# Nanobody mutations against Flavobacterium psychrophilum small ribosomal subunit protein uS8

Target sequence: MYTDPIADYLTRVRNAAKANHKVVEIPASNMKKEITKILFDQGYILSYKFEDNAVQGSIKIALKYDKVTKESVIRDIQRISKPGLRKYSGSSTIPRILNGLGIAIVSTSKGLMTGKLAKQLNVGGEVICYVY

Starting nanobody, numbered sequentially like the target: EVQLVESGGGLVQAGGSLRLSCAASGFTDRITFTYWYRQAPGKEREWVAAISMSGLKYYADSVKGRFTISRDNSKNTVYLQMNSLKPEDTAVYYCNVLTPDYDGDSADYWGQGTQVTVSS

The predicted pose of the binder on its target:
């Protein structure tokens, strides 16, 4: 009973990583595609592919695992954005998670980006999720 | 021997177009972001546009709709297509590249800049 498609995306990625799946396939949307690109840019996933072979299209994600420990590179993903967590001001107010061991994904007026990039571009936004 | 070389600047009439290039060489790490900044005389350097490794694109409000950032991975080159140029776009344009680093600080590199002058 999820009315939050982004939470569904994050849950599917998290569950597939915990189950040691090589690939996860998720129905596409523009915001899901942007999150996927951010995960790739930040080294959390091995690769991705966008396929337009369905009414909605799909996202295929190749998950990344440590070669020695076999543990998933994605340890957890937490949905953060809720109606009560929309406020921020300036780049310095964006939370730094796990003392820099993870990332925040932030929706800003300039697009979806990491909290680190938002600070560099001097923009704020609504925190969508943490990834670590 | 990391190098960033900007090119494509020059003098252009208001309403005209220019295409800037930032050619990167000598990088052994993946380039995660490339930025364009500009600095007009007597003013602080301001961010203009950015593009990520995966092709996510970001623009300052002052240039959105007029400027387009793009990347050619085969040439390791980032472009800034500047259309509908205005005299206030006159500045030295700088390319800035970030690579990942282990401890979370930016390892950033800057080019020497290319002059763009827009006459009325």

All structures and outcomes here were computed, not measured.

## Serine 52 to tryptophan and serine 54 to leucine

Together, these CDR2 mutations greatly weakened predicted binding. Both serines had hydrogen-bonded to the target's Asp41, and Ser54 also lay against its Lys37. The mutant could not be placed reliably. Lost hydroxyls and added bulk were plausible causes, but neither mutation could be blamed individually.

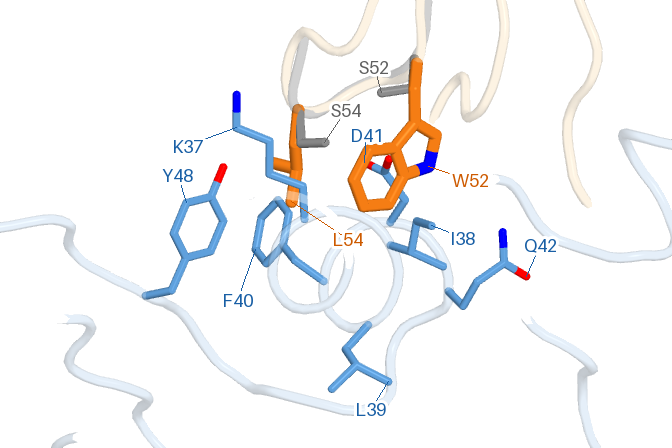
Trp52 and Leu54 overlaid on the earlier pose near target Lys37 and Asp41, with old side chains gray, new ones orange and target residues blue. Dashes in these pictures mark polar contacts in a single prediction; only those that persist from model to model count as bonds in the text.

## Serine 54 to aspartate

The predicted interaction suffered badly in this mutant, which found no dependable pose. Ser54 had bonded to the target's Asp41 through both backbone and side chain. Aspartate probably replaced a hydrogen-bond donor with a repelling charge.

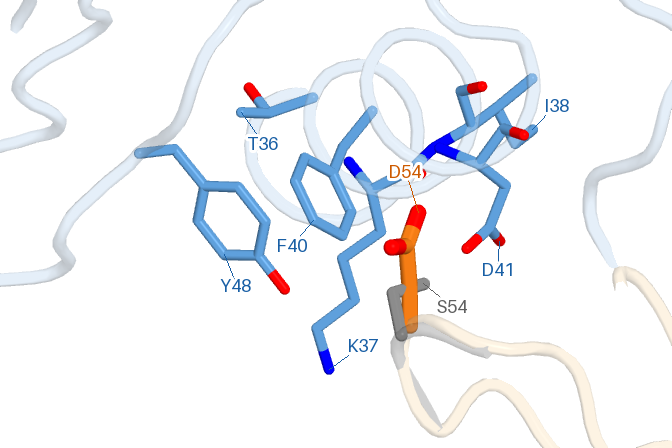
Asp54 overlaid on the earlier pose near target Lys37 and Asp41.

## Serine 106 to glycine

For this CDR3 mutation, the prediction was essentially no change in affinity. Serine and glycine each only grazed the target's Lys116, so there was apparently little to lose. The starting design remained the current lead.

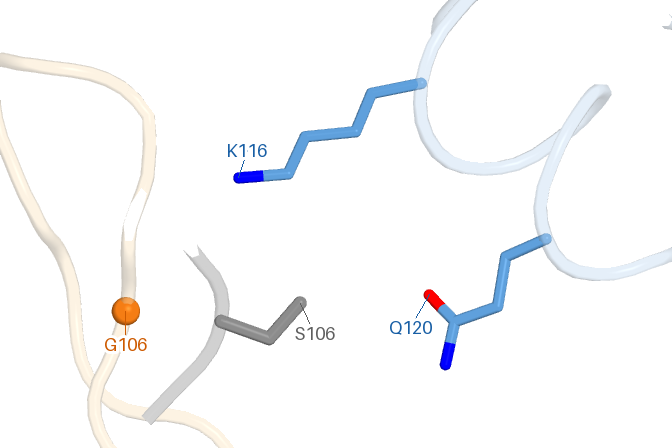
The Ser106 to glycine mutation beside target Lys116 and Gln120.

## Tyrosine 58 to threonine

The consequence was much weaker modelled binding. In CDR2, Tyr58 had hydrogen-bonded to the backbone of the target's Leu112 while resting on Met113 and Leu117. Threonine was probably too short for either job, and the mutant's placement was uncertain.

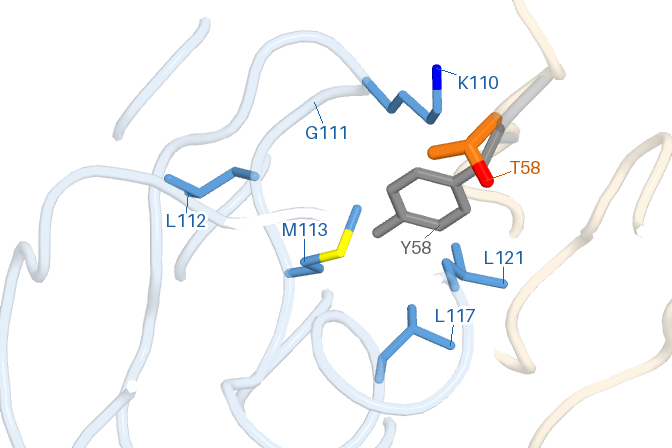
Thr58 overlaid on the earlier pose near target Leu112, Met113 and Leu117.

## Serine 52 to threonine

This mutation appeared to compromise predicted binding. Threonine retained a hydroxyl like the one that bonded to the target's Asp41, yet no reliable pose emerged. Even one extra methyl group may have disturbed the fit.

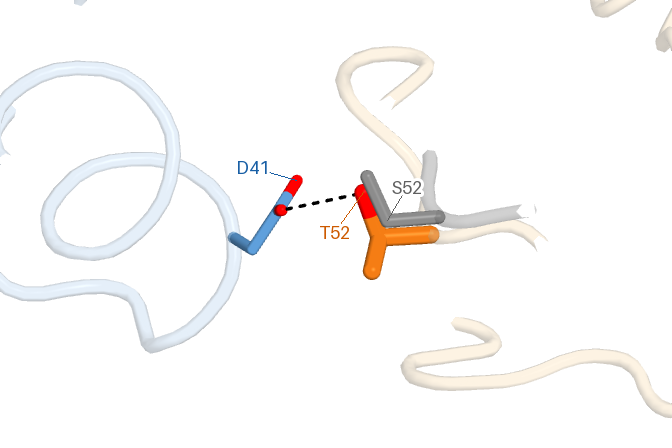
The Ser52 to threonine mutation beside target Asp41.

## Leucine 98 to tyrosine

With tyrosine at this CDR3 position, computed binding declined. Leucine had brushed the target's Gln120, and tyrosine brushed both Gln120 and Lys116. Such faint contacts did not explain the loss.

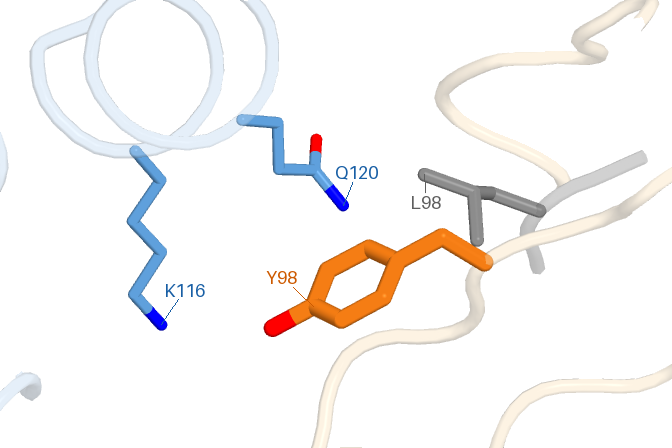
The Leu98 to tyrosine mutation beside target Lys116 and Gln120.

## Leucine 98 to phenylalanine

Phenylalanine sharply weakened predicted binding and left the pose unresolved. Since leucine had scarcely reached the target's Gln120, both aromatic replacements may have disturbed the loop's shape rather than a direct contact.

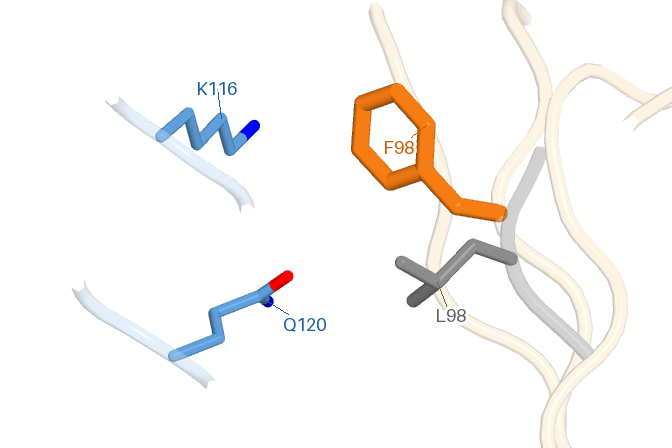
The Leu98 to phenylalanine mutation beside target Lys116 and Gln120.

## Tyrosine 58 to tryptophan

The modelled interaction suffered heavily, and no trustworthy pose was found. Tryptophan was aromatic but lacked the hydroxyl suited to bonding with the target's Leu112 backbone. Together with the threonine mutant, this suggested that the site needed both tyrosine's shape and its polar tip.

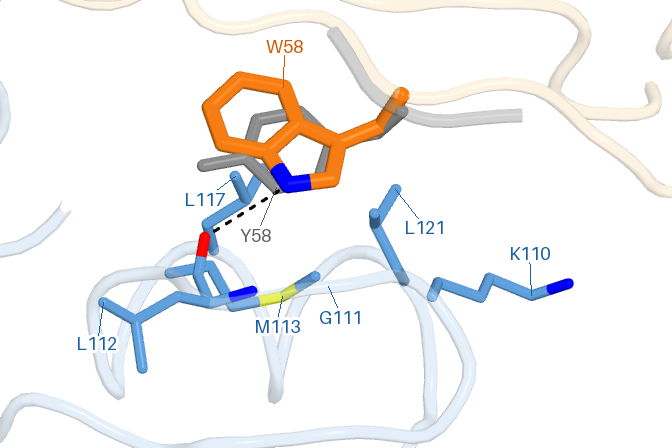
The Tyr58 to tryptophan mutation near target Leu112, Met113 and Leu117.

## Proline 100 to arginine

The prediction for this CDR3 mutation was a gain of affinity. Proline had made no consistent contact. Arginine lay against the target's Gln42 and Tyr44, hydrogen-bonding to the former's backbone and to the latter, so its reach and donor groups probably helped.

Elsewhere, binder Arg30 gained contact with target Gly43, binder Leu98 with target Lys116, and binder Tyr102 bonded to target Asp66. This mutant became the current lead.

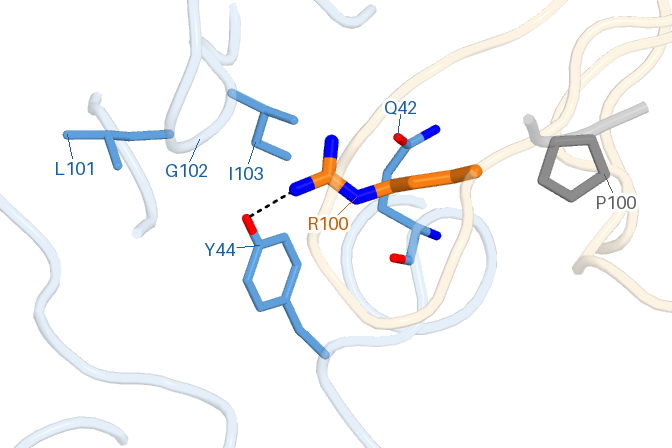
The Pro100 to arginine mutation beside target Gln42 and Tyr44.

## Methionine 53 to leucine and glycine 104 to phenylalanine

The pair brought stronger predicted binding. In CDR2, Leu53 kept methionine's contact with the target's Phe40 and its backbone bond to Asp41, and added packing against Asp41. In CDR3, Gly104 had no stable contact in the current lead, whereas phenylalanine covered the target's Gly43, Tyr44, Val73 and Leu101.

Burying this largely nonpolar surface may have outweighed the loss of binder Tyr102's bond to target Asp66, although neither mutation was tested alone. Both were carried forward.

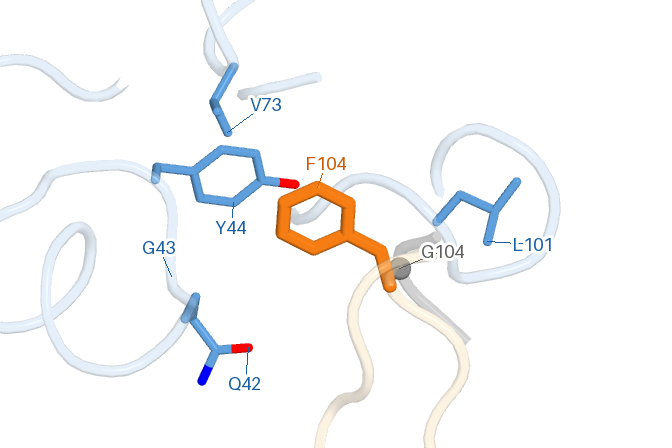
The Gly104 to phenylalanine mutation near target Gly43, Tyr44, Val73 and Leu101.

## Arginine 30 to serine and threonine 32 to tyrosine

These CDR1 mutations appeared to compromise modelled binding severely. Arg30 had bonded to the backbone of the target's Phe40 and Asp41 and touched Gly43, despite the like charge of its Lys64 nearby. Serine held no lasting contact. Position 32 traded contact with the target's Gln42 for Asp41.

Binder Leu53, Leu98 and Arg100 also each lost a contact. Losing arginine's reach was a plausible cause, but tyrosine could have contributed.

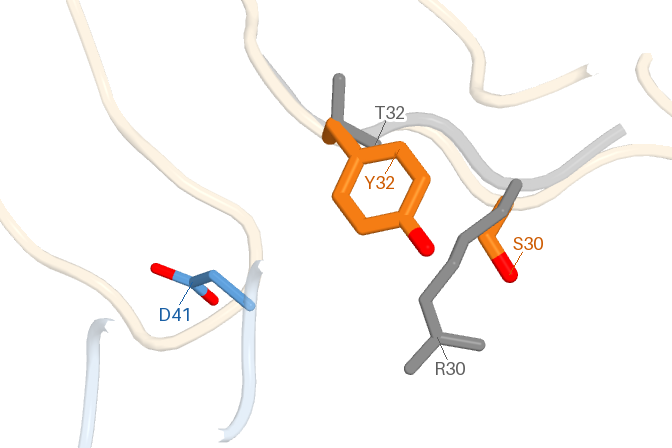
Ser30 and Tyr32 near target Asp41, with the old binder overlaid on the new pose.

## Leucine 56 to phenylalanine

This CDR2 change produced a steep decline in computed binding. Leucine had rested on the target's Lys37, while phenylalanine also reached Glu34 and Ile38. Binder Leu53 lost its backbone bond to target Asp41, so the ring may have displaced the loop despite touching more of the helix.

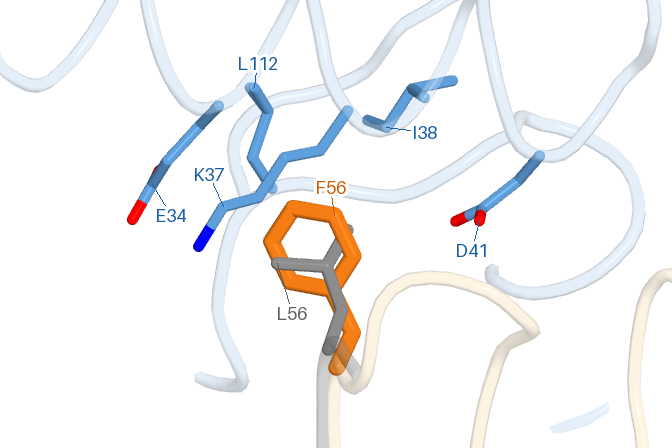
The Leu56 to phenylalanine mutation beside target Glu34, Lys37 and Ile38.

## Tyrosine 35 to leucine

This CDR1 mutation strengthened predicted binding. Tyrosine had packed against the target's Leu117 and Gln120 and hydrogen-bonded to Gln120. Leucine only skimmed those residues and Leu121. However, the binder's framework Tyr37 now bonded to Gln120, and its Phe33 and Tyr58 gained contact with target Thr114 and Gly111, respectively.

The smaller side chain may have let its neighbors settle better. Binder Leu53 and Arg100 lost their bonds to target Asp41 and Gln42, and Phe104 left target Gly43, so none of these contacts seemed essential. The mutant became the current lead.

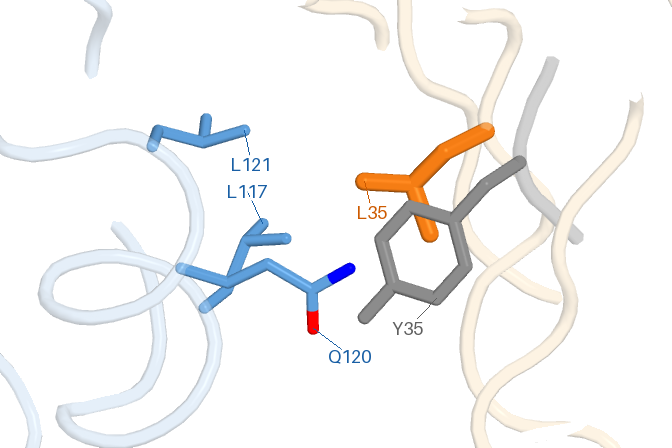
The Tyr35 to leucine mutation beside target Leu117, Gln120 and Leu121.

## Phenylalanine 33 to tyrosine and tyrosine 102 to leucine

The predicted interaction was essentially unaffected. In CDR1, Tyr33 kept phenylalanine's packing on the target's Thr114 and Leu117 and added a bond to the Thr114 backbone. In CDR3, Leu102 retained contact with target Leu101 but lost Gly100. The effects may have cancelled or both been small, and neither mutation was kept.

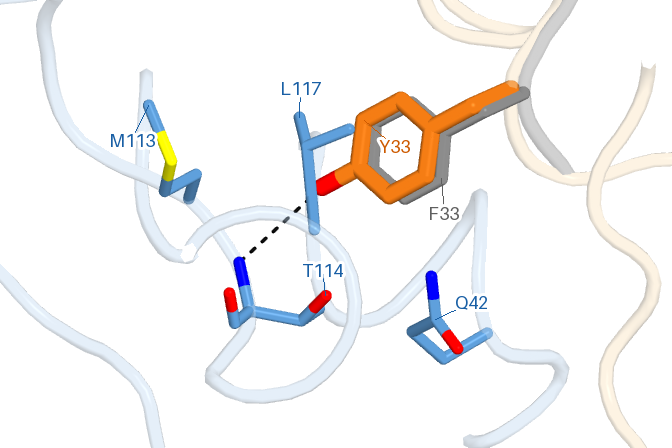
The Phe33 to tyrosine mutation beside target Thr114 and Leu117.

## Serine 52 to tyrosine

The result was far weaker modelled binding. Tyrosine gave up serine's bond to the target's Asp41, instead packing against Asp41, Met113 and Leu117 and bonding to Thr114. Binder Tyr58 gained contact with target Lys110, but binder Thr32 and Phe33 lost theirs with target Gln42 and Thr114. As with threonine, extra bulk probably disrupted a close fit.

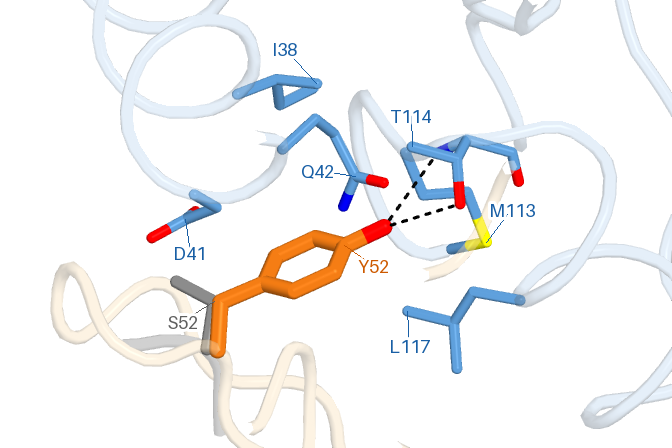
The Ser52 to tyrosine mutation near target Asp41, Met113, Thr114 and Leu117.

## Serine 52 to leucine and serine 54 to leucine

The two leucines appeared to reduce predicted binding greatly. Both side-chain bonds to the target's Asp41 vanished, although position 54 kept its backbone bond. Leu52 lay against target Asp41 and Leu117, and Leu54 against Phe40 and Asp41 instead of Lys37.

Binder Arg30 lost its bonds to the target backbone and its Gly43 contact, while binder Phe33, Leu35 and Tyr37 gained contacts around target Lys116 and Gln120. Surrounding a carboxylate with nonpolar groups was probably costly.

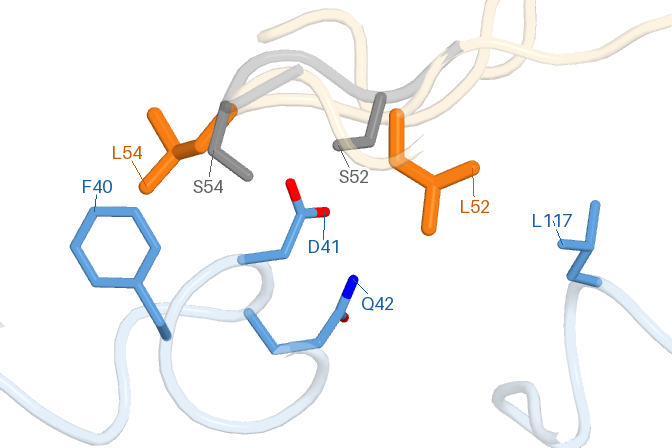
Leu52 and Leu54 near target Phe40, Asp41 and Leu117, with the old binder overlaid on the new pose.

## The resulting design

The best design combined tyrosine 35 to leucine, methionine 53 to leucine, proline 100 to arginine and glycine 104 to phenylalanine. Its predicted binding was far better than the starting design's, with a confidently modelled interface.

Final sequence: EVQLVESGGGLVQAGGSLRLSCAASGFTDRITFTLWYRQAPGKEREWVAAISLSGLKYYADSVKGRFTISRDNSKNTVYLQMNSLKPEDTAVYYCNVLTRDYDFDSADYWGQGTQVTVSS

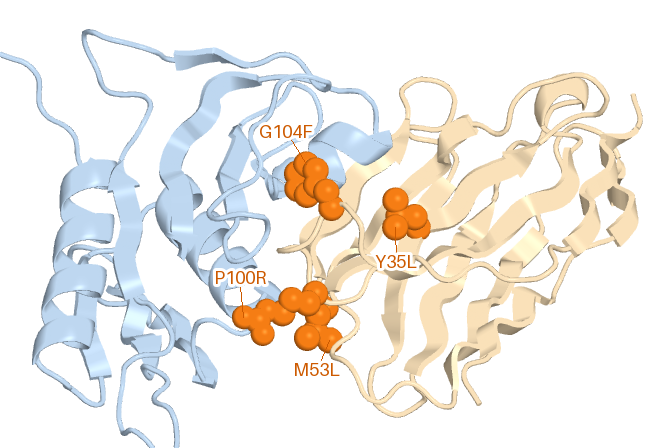
The whole final complex, with the target pale blue, the binder pale orange and side chains that differ from the start as orange spheres.

## What the predictions favored

The predictions favored small hydroxyl side chains at binder positions 52 and 54, bonding to the target's Asp41. Every mutant that replaced either serine fared worse. Nearby, binder Arg30 reached the target's Phe40 and Asp41 backbone, and binder Leu53 and Leu56 supplied nonpolar packing along that helix.

Binder Tyr58 offered a hydroxyl to the target's Leu112 backbone and a ring to Met113 and Leu117, while an aromatic at binder position 33 covered target Thr114 and Leu117. Leucine was preferred to tyrosine at 35, with binder Tyr37 bonding to target Gln120. The framework's Trp47 lay against target Lys110 and Leu121, and its Asp61 formed a salt bridge with Lys110.

In CDR3, the predictions favored Arg100 and, alongside Leu53, Phe104, but the loop's contacts shifted between models. In the final complex, Arg100 was no longer among the contacting residues, Phe104 lay against the target's Arg96, Gly115, Lys116 and Lys119, and binder Asp103 and Asp105 formed salt bridges with that Arg96.

The predictions argued against extra bulk at binder position 52, negative charge at 54, the aromatic rings tried at 56 and 98, and replacing Tyr58. Added contacts did not compensate when the fit around the target's Asp41 was disturbed.